A tyrosine on one strand of the target, a DUF4288 domain-containing protein from Limnothrix, lies against the CDR3 loop of the starting nanobody. Around it are aromatic, aliphatic and charged side chains, along with backbone available for hydrogen bonding. All structures and binding effects here are inferred by computation, not observed in experiments.

Target sequence: MGRYIIFKTETADAEGWDDRQLMPGGSLTDILAEYYDASQRPLPQPGYRLRDYVRVESAIDPQFPAASTHSRLSNWQVTRVEVYEPREMGSAFEAIAVCFCQWVPIAAPIEPLPMIHAN

Starting binder: QWQLVESGGGLVQAGGSLRLSCTASGFPFNFLFRGWYRQTAGNEREWVAAIIGPGDTFYADSVKGRFTISRDNAKNTVYLQMNSLKPEDTAVYYCAANEPGVTVRMSNLGYWGQGTPVTVSS

Backbone model:
């Protein structure tokens, strides 16, 4: 059993609105990122930054033209974490961590991704 | 060796239905965010549908009411049920996802499958 980690905006009117409109037709989601973690690694803490993938045109593999080639730290930084522990029997999660983020712009360097594409 | 594998494409008559699947395997983690994209010859890939959070679903206007995205976390699989298919739906369909800690954005997906072709004849 593992933990559900979800990253959300602190406010509905925060700067970075264009990044929040990631999905046409559903553009007002406050969910920035999510994952399931069955490990025992520490939860994200205030100060943690989400990463962005980046496509660098000169590095695009023609066999996977839509795939990202690089990553960088994003402009979204965690400011607080709230942890909830579901108590019902048979829950799929031992905990839910809600990581609230603010838009805090940064000039982060891009880094090449390792081999991350499916064969 | 990790991969995203799409399946379920094929040839279907207009008005018909297909169900696409995208299964992730070989990853040390489960993806909770996945999206479907499609591409016609000579065009950029366009977003079709996404499922995020506890099960929030989003659709492009051109497919709303006809397509349904769902997922089965136990099988690490996401589905696209395509009903009332039109010739304009002819495309190669791709699934895509990001690893933990990466933002959810249309232009910001790192993991892609090889695609499954769908042809809708009139």
């Amino acid at each position: 059993m593992g933990r559900y980690i979800i990253f959300k905006t602190e406010t509905a009117d925060a700067e970075g609105w264009d990044d929040r409109q990631l999905m046409p037709g559903g553009s007002l989601t406050d969910i920035l990122a999510e994952y399931y973690d069955a490990s025992q690694r520490p939860l994200p803490q205030p100060g943690y930054r989400l990463r962005d993938y980046v496509r660098v045109e000169s590095a695009i593999d023609p066999q996977f033209p839509a795939a990202s080639t690089h990553s960088r730290l994003s402009n979204w930084q965690v400011t607080r974490v709230e942890v909830y522990e579901p108590r019902e029997m048979g829950s799929a999660f031992e905990a839910i961590a809600v990581c609230f983020c603010q838009w805090v712009p940064i000039a982060a360097p891009i880094e090449p991704l390792p081999m991350i594409h499916a064969n | 060796q990790w991969q995203l594998v799409e399946s379920g494409g094929g040839l279907v008559q207009a008005g018909g239905s297909l169900r696409l699947s995208c299964t992730a395997s070989g990853f040390p983690f489960n993806f909770l965010f996945r999206g479907w994209y499609r591409q016609t010859a000579g065009n950029e890939r366009e977003w079709v549908a996404a499922i995020i959070g506890p099960g929030d679903t989003f659709y492009a206007d051109s497919v709303k009411g006809r397509f349904t995205i769902s997922r089965d976390n136990a099988k690490n699989t996401v589905y696209l049920q395509m009903n009332s298919l039109k010739p304009e739906d002819t495309a190669v369909y791709y699934c895509a996802a990001n690893e933990p800690g990466v933002t959810v954005r249309m232009s910001n997906l790192g993991y892609w499958g090889q695609g499954t072709p769908v042809t809708v004849s009139s």

Numbering is sequential along each chain and follows no antibody scheme. Each swap is made in the binder, on the best design so far, and judged against that design.

## Round 1: position 111

Swapping tyrosine 111 to methionine in CDR3 greatly weakens predicted binding. Tyr111 rests against target Ile116, whereas the variant has no reliable placement on the target. A flexible chain may be a poor substitute for the ring's flat surface.

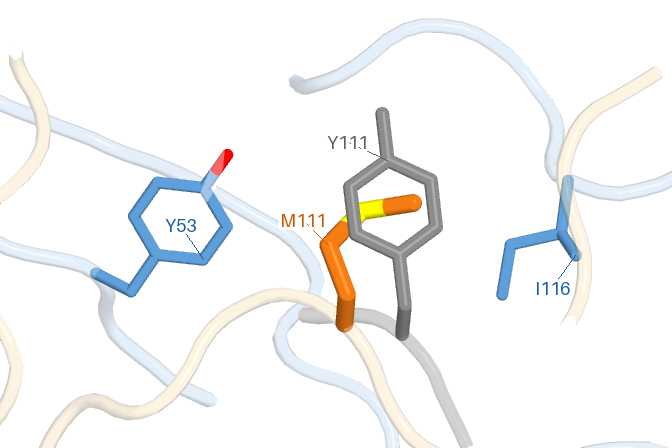
Tyrosine 111 to methionine near target Tyr53 and Ile116, with the old side chain gray, the new one orange and target residues blue. In every panel, a dashed line is a polar contact in that particular model; only those that persist from model to model count as bonds in the text.

## Round 2: position 102

The swap is valine 102 to glutamine in CDR3, and the modelled hold is much looser. Val102 lies against target Arg51 and Tyr53; with glutamine, no convincing complex forms. This spot probably suits a compact, nonpolar side chain.

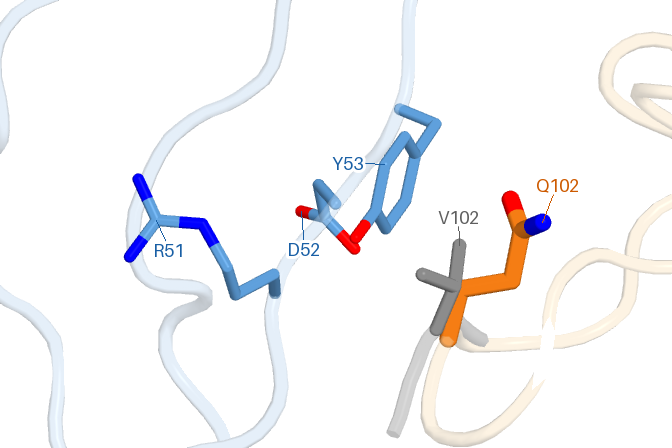
Valine 102 to glutamine, with target Arg51, Asp52 and Tyr53.

## Round 3: position 109

After swapping leucine 109 to phenylalanine in CDR3, predicted binding is about unchanged. Both residues hydrogen-bond to target Ser68 through their backbone, which may explain the tolerance. Phenylalanine adds a bond to that serine's backbone, while binder Arg71 loses its salt bridge to target Glu34. Leucine stays.

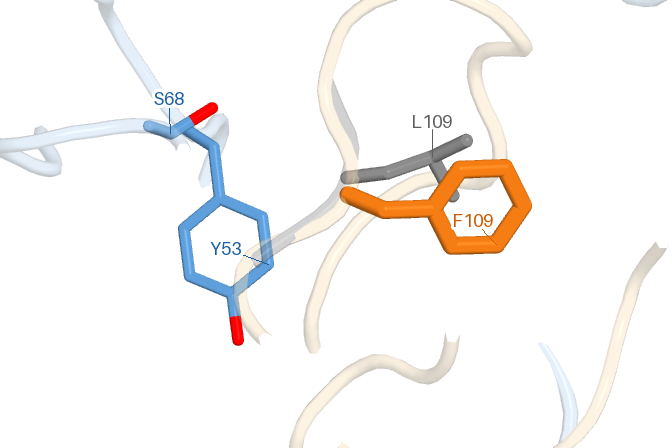
Leucine 109 to phenylalanine, with target Tyr53 and Ser68.

## Round 4: position 108

What swapping asparagine 108 to tyrosine does is sharply reduce computed binding. This CDR3 asparagine touches target Tyr53 and hydrogen-bonds to its backbone, while the variant cannot be placed with confidence. A bulky ring probably cannot reproduce the small amide's bond in the same space.

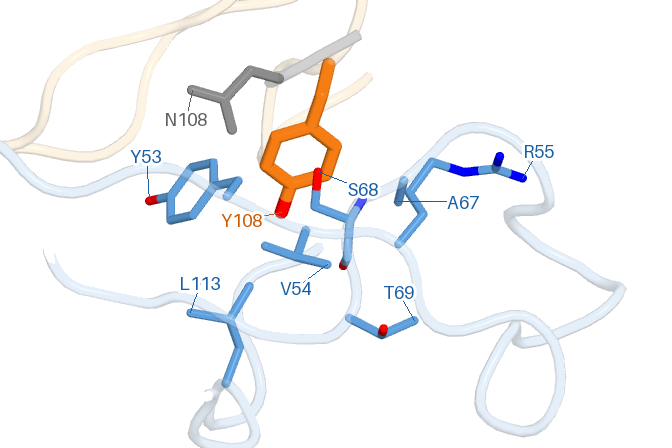
Asparagine 108 to tyrosine, overlaid on the earlier pose near target Tyr53, Arg55 and Ser68.

## Round 5: position 110

Against the best design so far, glycine 110 to aspartate is predicted to lose heavily on binding. This CDR3 glycine only grazes target Tyr53, Ala67 and Ser68, yet replacing it leaves the binding mode uncertain. Those contacts explain little; the loop may need glycine's small size or flexibility.

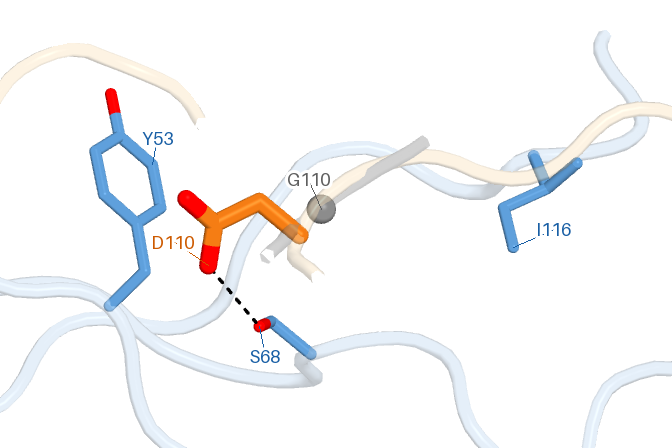
Glycine 110 to aspartate, with target Tyr53, Ser68 and Ile116.

## Round 6: position 52

Swapping isoleucine 52 to threonine in CDR2 severely weakens modelled binding. Ile52 meets target Ile31, and the variant finds no dependable pose. Threonine keeps the branching but is smaller and polar, suggesting that hydrophobic contact matters here.

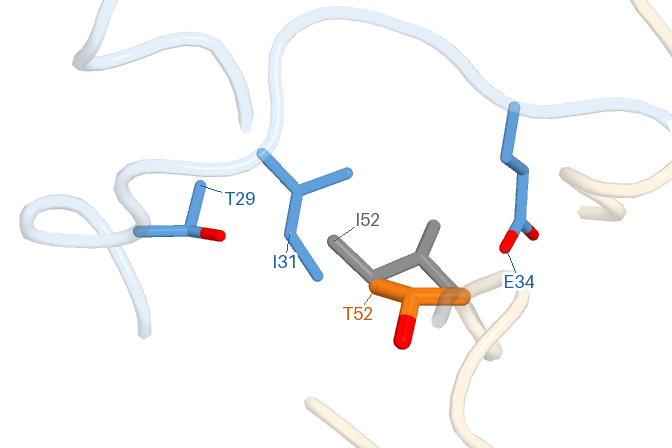
Isoleucine 52 to threonine, overlaid on the earlier pose near target Thr29, Ile31 and Glu34.

## Round 7: position 103

The swap is threonine 103 to isoleucine in CDR3, and the predicted hold is tighter. Both residues touch target Leu50 and pair backbone to backbone with target Arg51. Isoleucine gives up a hydrogen bond to target Asp52, instead packing against it and against target Asp19 and Trp76.

The added burial appears to outweigh both that bond and the contacts binder Leu32 loses with target Glu34 and Tyr36. This variant replaces the starting binder as the best design so far.

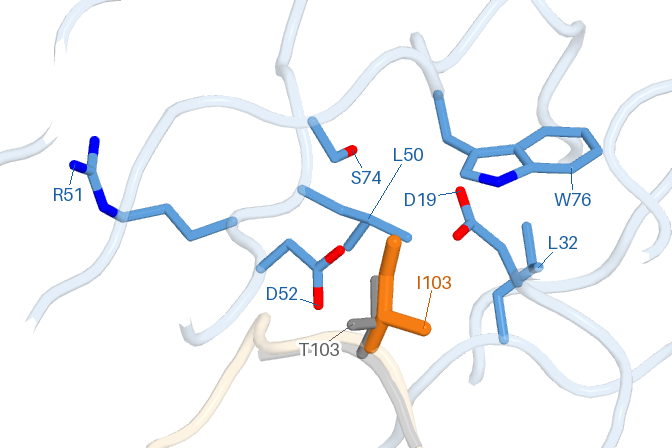
Threonine 103 to isoleucine, with target Asp19, Leu50, Arg51, Asp52 and Trp76.

## Round 8: position 104

After swapping valine 104 to arginine in CDR3, expected binding is greatly reduced. Val104 nestles against target Leu22 and Leu32 and pairs with the latter's backbone. Arginine yields no credible complex, plausibly because a long, charged chain is ill suited to these leucines.

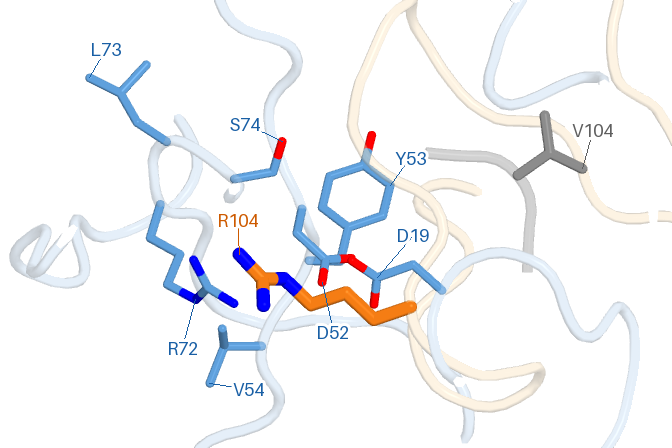
Valine 104 to arginine, overlaid on the earlier pose with target Asp19, Asp52 and Tyr53.

## Round 9: position 33

The effect of phenylalanine 33 to serine in CDR1 is to reduce predicted binding. Phe33 has no lasting target contact, whereas serine touches and hydrogen-bonds to target Glu34. Binder Leu32 also gains contact with target Tyr4 and Tyr36. These gains do not explain the decline; the ring may support the binder's own loops.

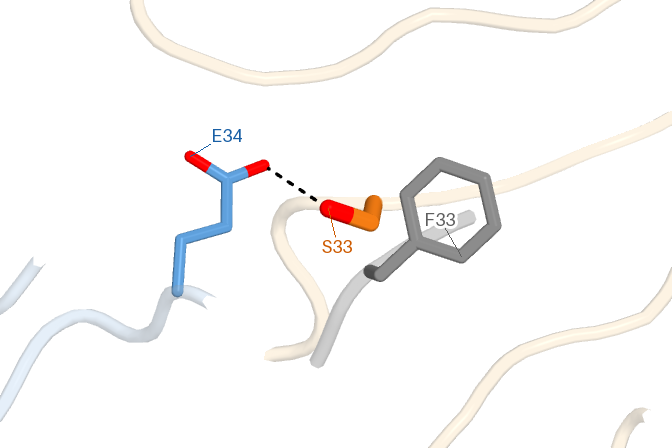
Phenylalanine 33 to serine, with target Glu34.

## Round 10: position 54

Compared with the best design so far, proline 54 to tryptophan in CDR2 loses by a wide margin on computed binding. Pro54 leans on target Tyr4, while the variant has no well-defined position. Extra bulk and the loss of proline's rigidity could both contribute.

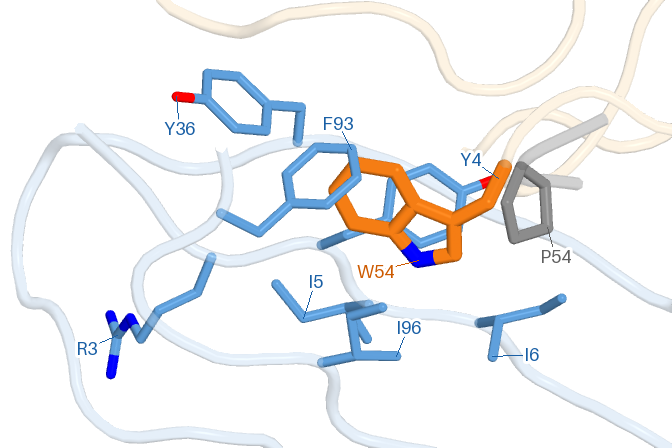
Proline 54 to tryptophan, overlaid on the earlier pose near target Tyr4, Ile6 and Phe93.

## Round 11: position 107

Swapping serine 107 to methionine in CDR3 strongly weakens predicted binding. Ser107 makes no consistent target contact, yet the variant cannot be docked convincingly. The contacts leave this result unexplained.

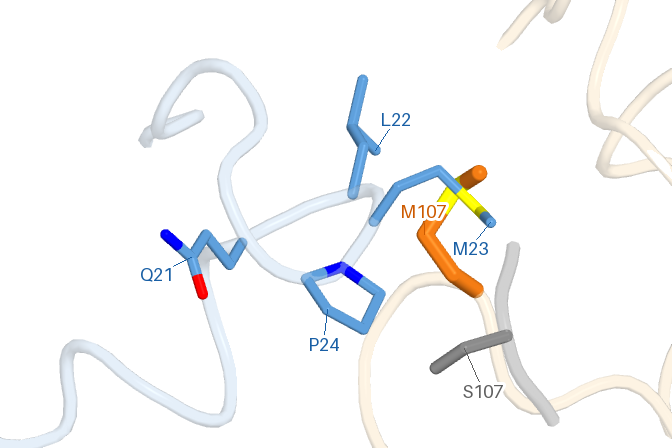
Serine 107 to methionine, overlaid on the earlier pose near target Leu22, Met23 and Pro24.

## Round 12: position 33

The swap is phenylalanine 33 to glutamate, and the computed hold is far looser. Although the ring has no steady target partner, the variant lacks a trustworthy pose. Like serine, glutamate may remove internal support, and repulsion from target Glu34 could explain why it fares worse.

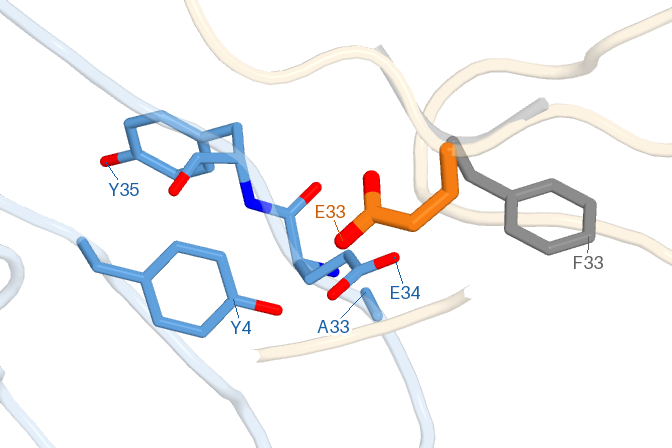
Phenylalanine 33 to glutamate, overlaid on the earlier pose near target Tyr4, Glu34 and Tyr35.

## Round 13: position 53

After swapping glycine 53 to lysine in CDR2, modelled binding is much reduced. The glycine backbone hydrogen-bonds to target Glu34, but lysine merely brushes that residue and target Tyr4. Binder Pro54 also loses its contact with that tyrosine. Despite the opposite charges, no salt bridge to lysine forms, and accommodating a side chain may displace the loop.

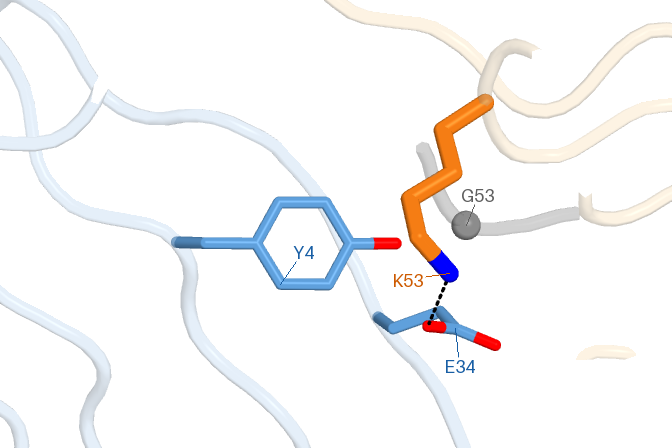
Glycine 53 to lysine near target Tyr4 and Glu34, with the old binder overlaid on the new pose.

## Round 14: position 104

What swapping valine 104 to isoleucine does is boost predicted binding. The backbone pairing and packing with target Leu32 persist, while contact shifts from target Leu22 to Ala33. Binder Leu109 loses its hydrogen bond to target Ser68.

A slightly larger side chain that remains branched and nonpolar seems to fit this strand better. Ile104 is carried forward alongside Ile103.

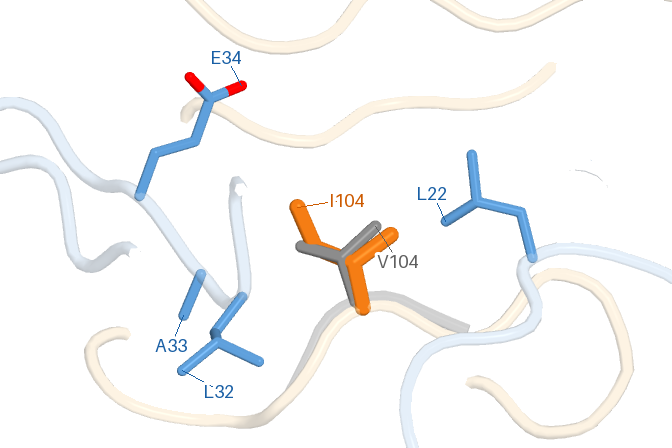
Valine 104 to isoleucine, with target Leu22, Leu32 and Ala33.

## Round 15: position 54

Against the best design so far, proline 54 to valine is expected to lose on binding. Proline now only skims target Tyr4 and Ile6, whereas valine packs against Tyr4. Binder Leu109 regains its bond to target Ser68, but binder Arg71 loses a hydrogen bond to target Tyr4, and binder Tyr111 leaves target Ile116. As with tryptophan, losing proline's constraint on the loop may be costly.

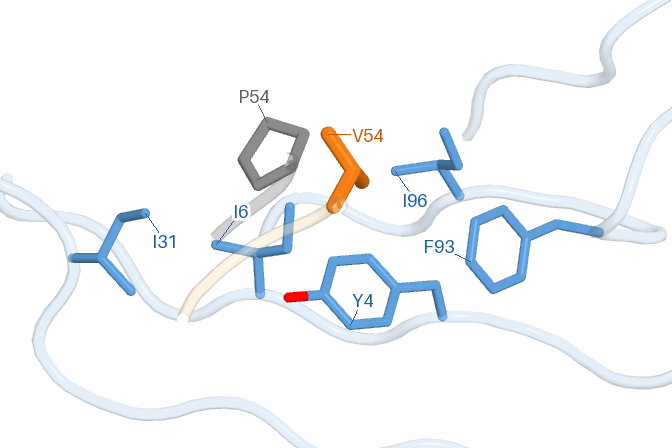
Proline 54 to valine, with target Tyr4, Ile6 and Ile31.

## Round 16: position 102

Swapping valine 102 to tryptophan drastically weakens computed binding. Valine now contacts target Arg51, Asp52 and Tyr53, and the variant settles into no clear arrangement. Together with the glutamine result, this suggests a need for a small, β-branched residue, a type that favors an extended backbone.

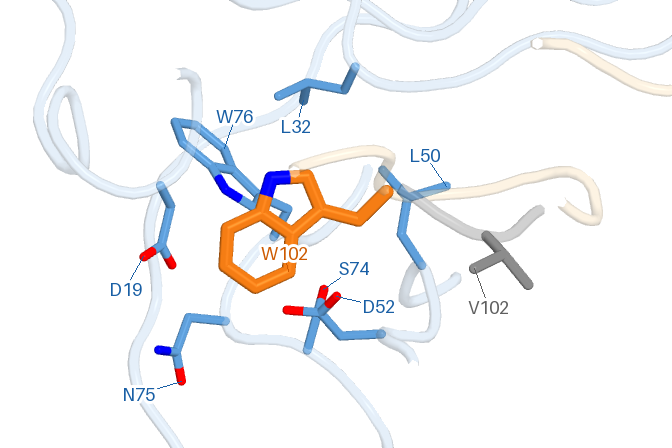
Valine 102 to tryptophan, overlaid on the earlier pose with target Leu50, Asp52 and Trp76.

## Round 17: position 104

The swap is isoleucine 104 to phenylalanine, and the predicted hold is looser. The new residue keeps isoleucine's contacts with target Leu32 and Ala33 and adds target Leu22, Ile31 and Glu34. Binder Leu109 recovers its bond to target Ser68, while binder Arg71 loses its bond to target Tyr4. The ring may be too bulky to sit well despite touching more of the target. Isoleucine stays.

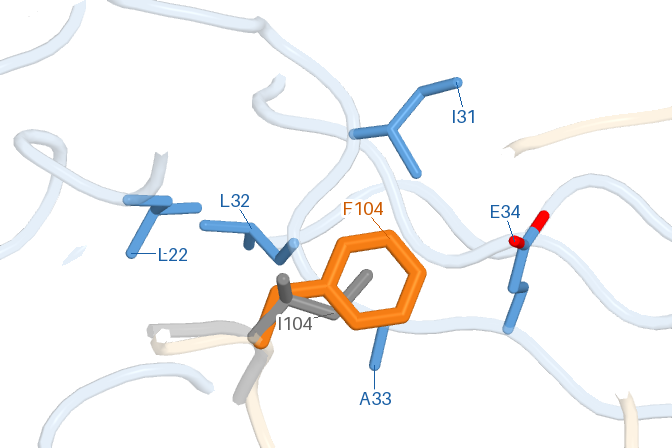
Isoleucine 104 to phenylalanine, with target Leu22, Ile31, Leu32, Ala33 and Glu34.

## What the target favors

The best design overall combines threonine 103 to isoleucine with valine 104 to isoleucine. It is predicted to bind far better than the starting binder, and its interface is modelled with confidence.

Final binder: QWQLVESGGGLVQAGGSLRLSCTASGFPFNFLFRGWYRQTAGNEREWVAAIIGPGDTFYADSVKGRFTISRDNAKNTVYLQMNSLKPEDTAVYYCAANEPGVIIRMSNLGYWGQGTPVTVSS

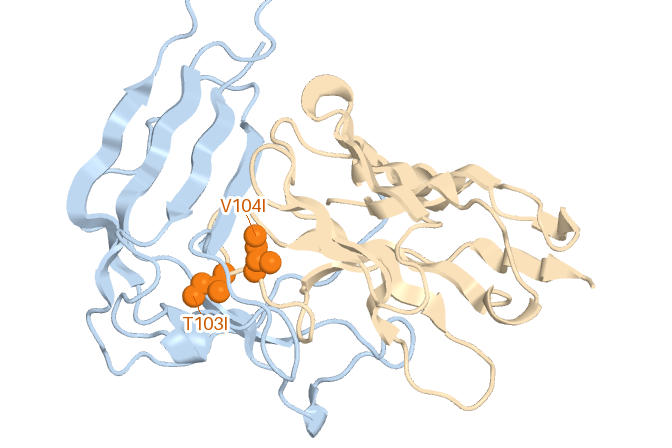
The final complex, with the target pale blue, the binder pale orange and the changed side chains, Ile103 and Ile104, as orange spheres.

The predictions favor a CDR3 that pairs with the target's backbone, with binder Gly101 and Ile103 bonding to target Arg51, and binder Ile104 to target Leu32. Branched, nonpolar side chains do best along this stretch: valine at 102 beside target Tyr53, isoleucine at 103 against target Leu50 and Trp76, and isoleucine at 104 against target Leu32 and Ala33. Binder Arg105 adds salt bridges to target Asp19 and Asp52, although no swap tests it.

Around this core, the predictions favor keeping the binder's hydrophobic Ile52, small amide Asn108 and aromatic Tyr111, while position 109 accepts leucine or phenylalanine. They also favor retaining binder Phe33, Gly53, Pro54, Ser107 and Gly110, which may shape the loops. They disfavor large aromatic rings at 54, 102, 104 and 108, and the charges tried at 33, 53, 104 and 110. Extra contacts alone do not ensure better predicted binding.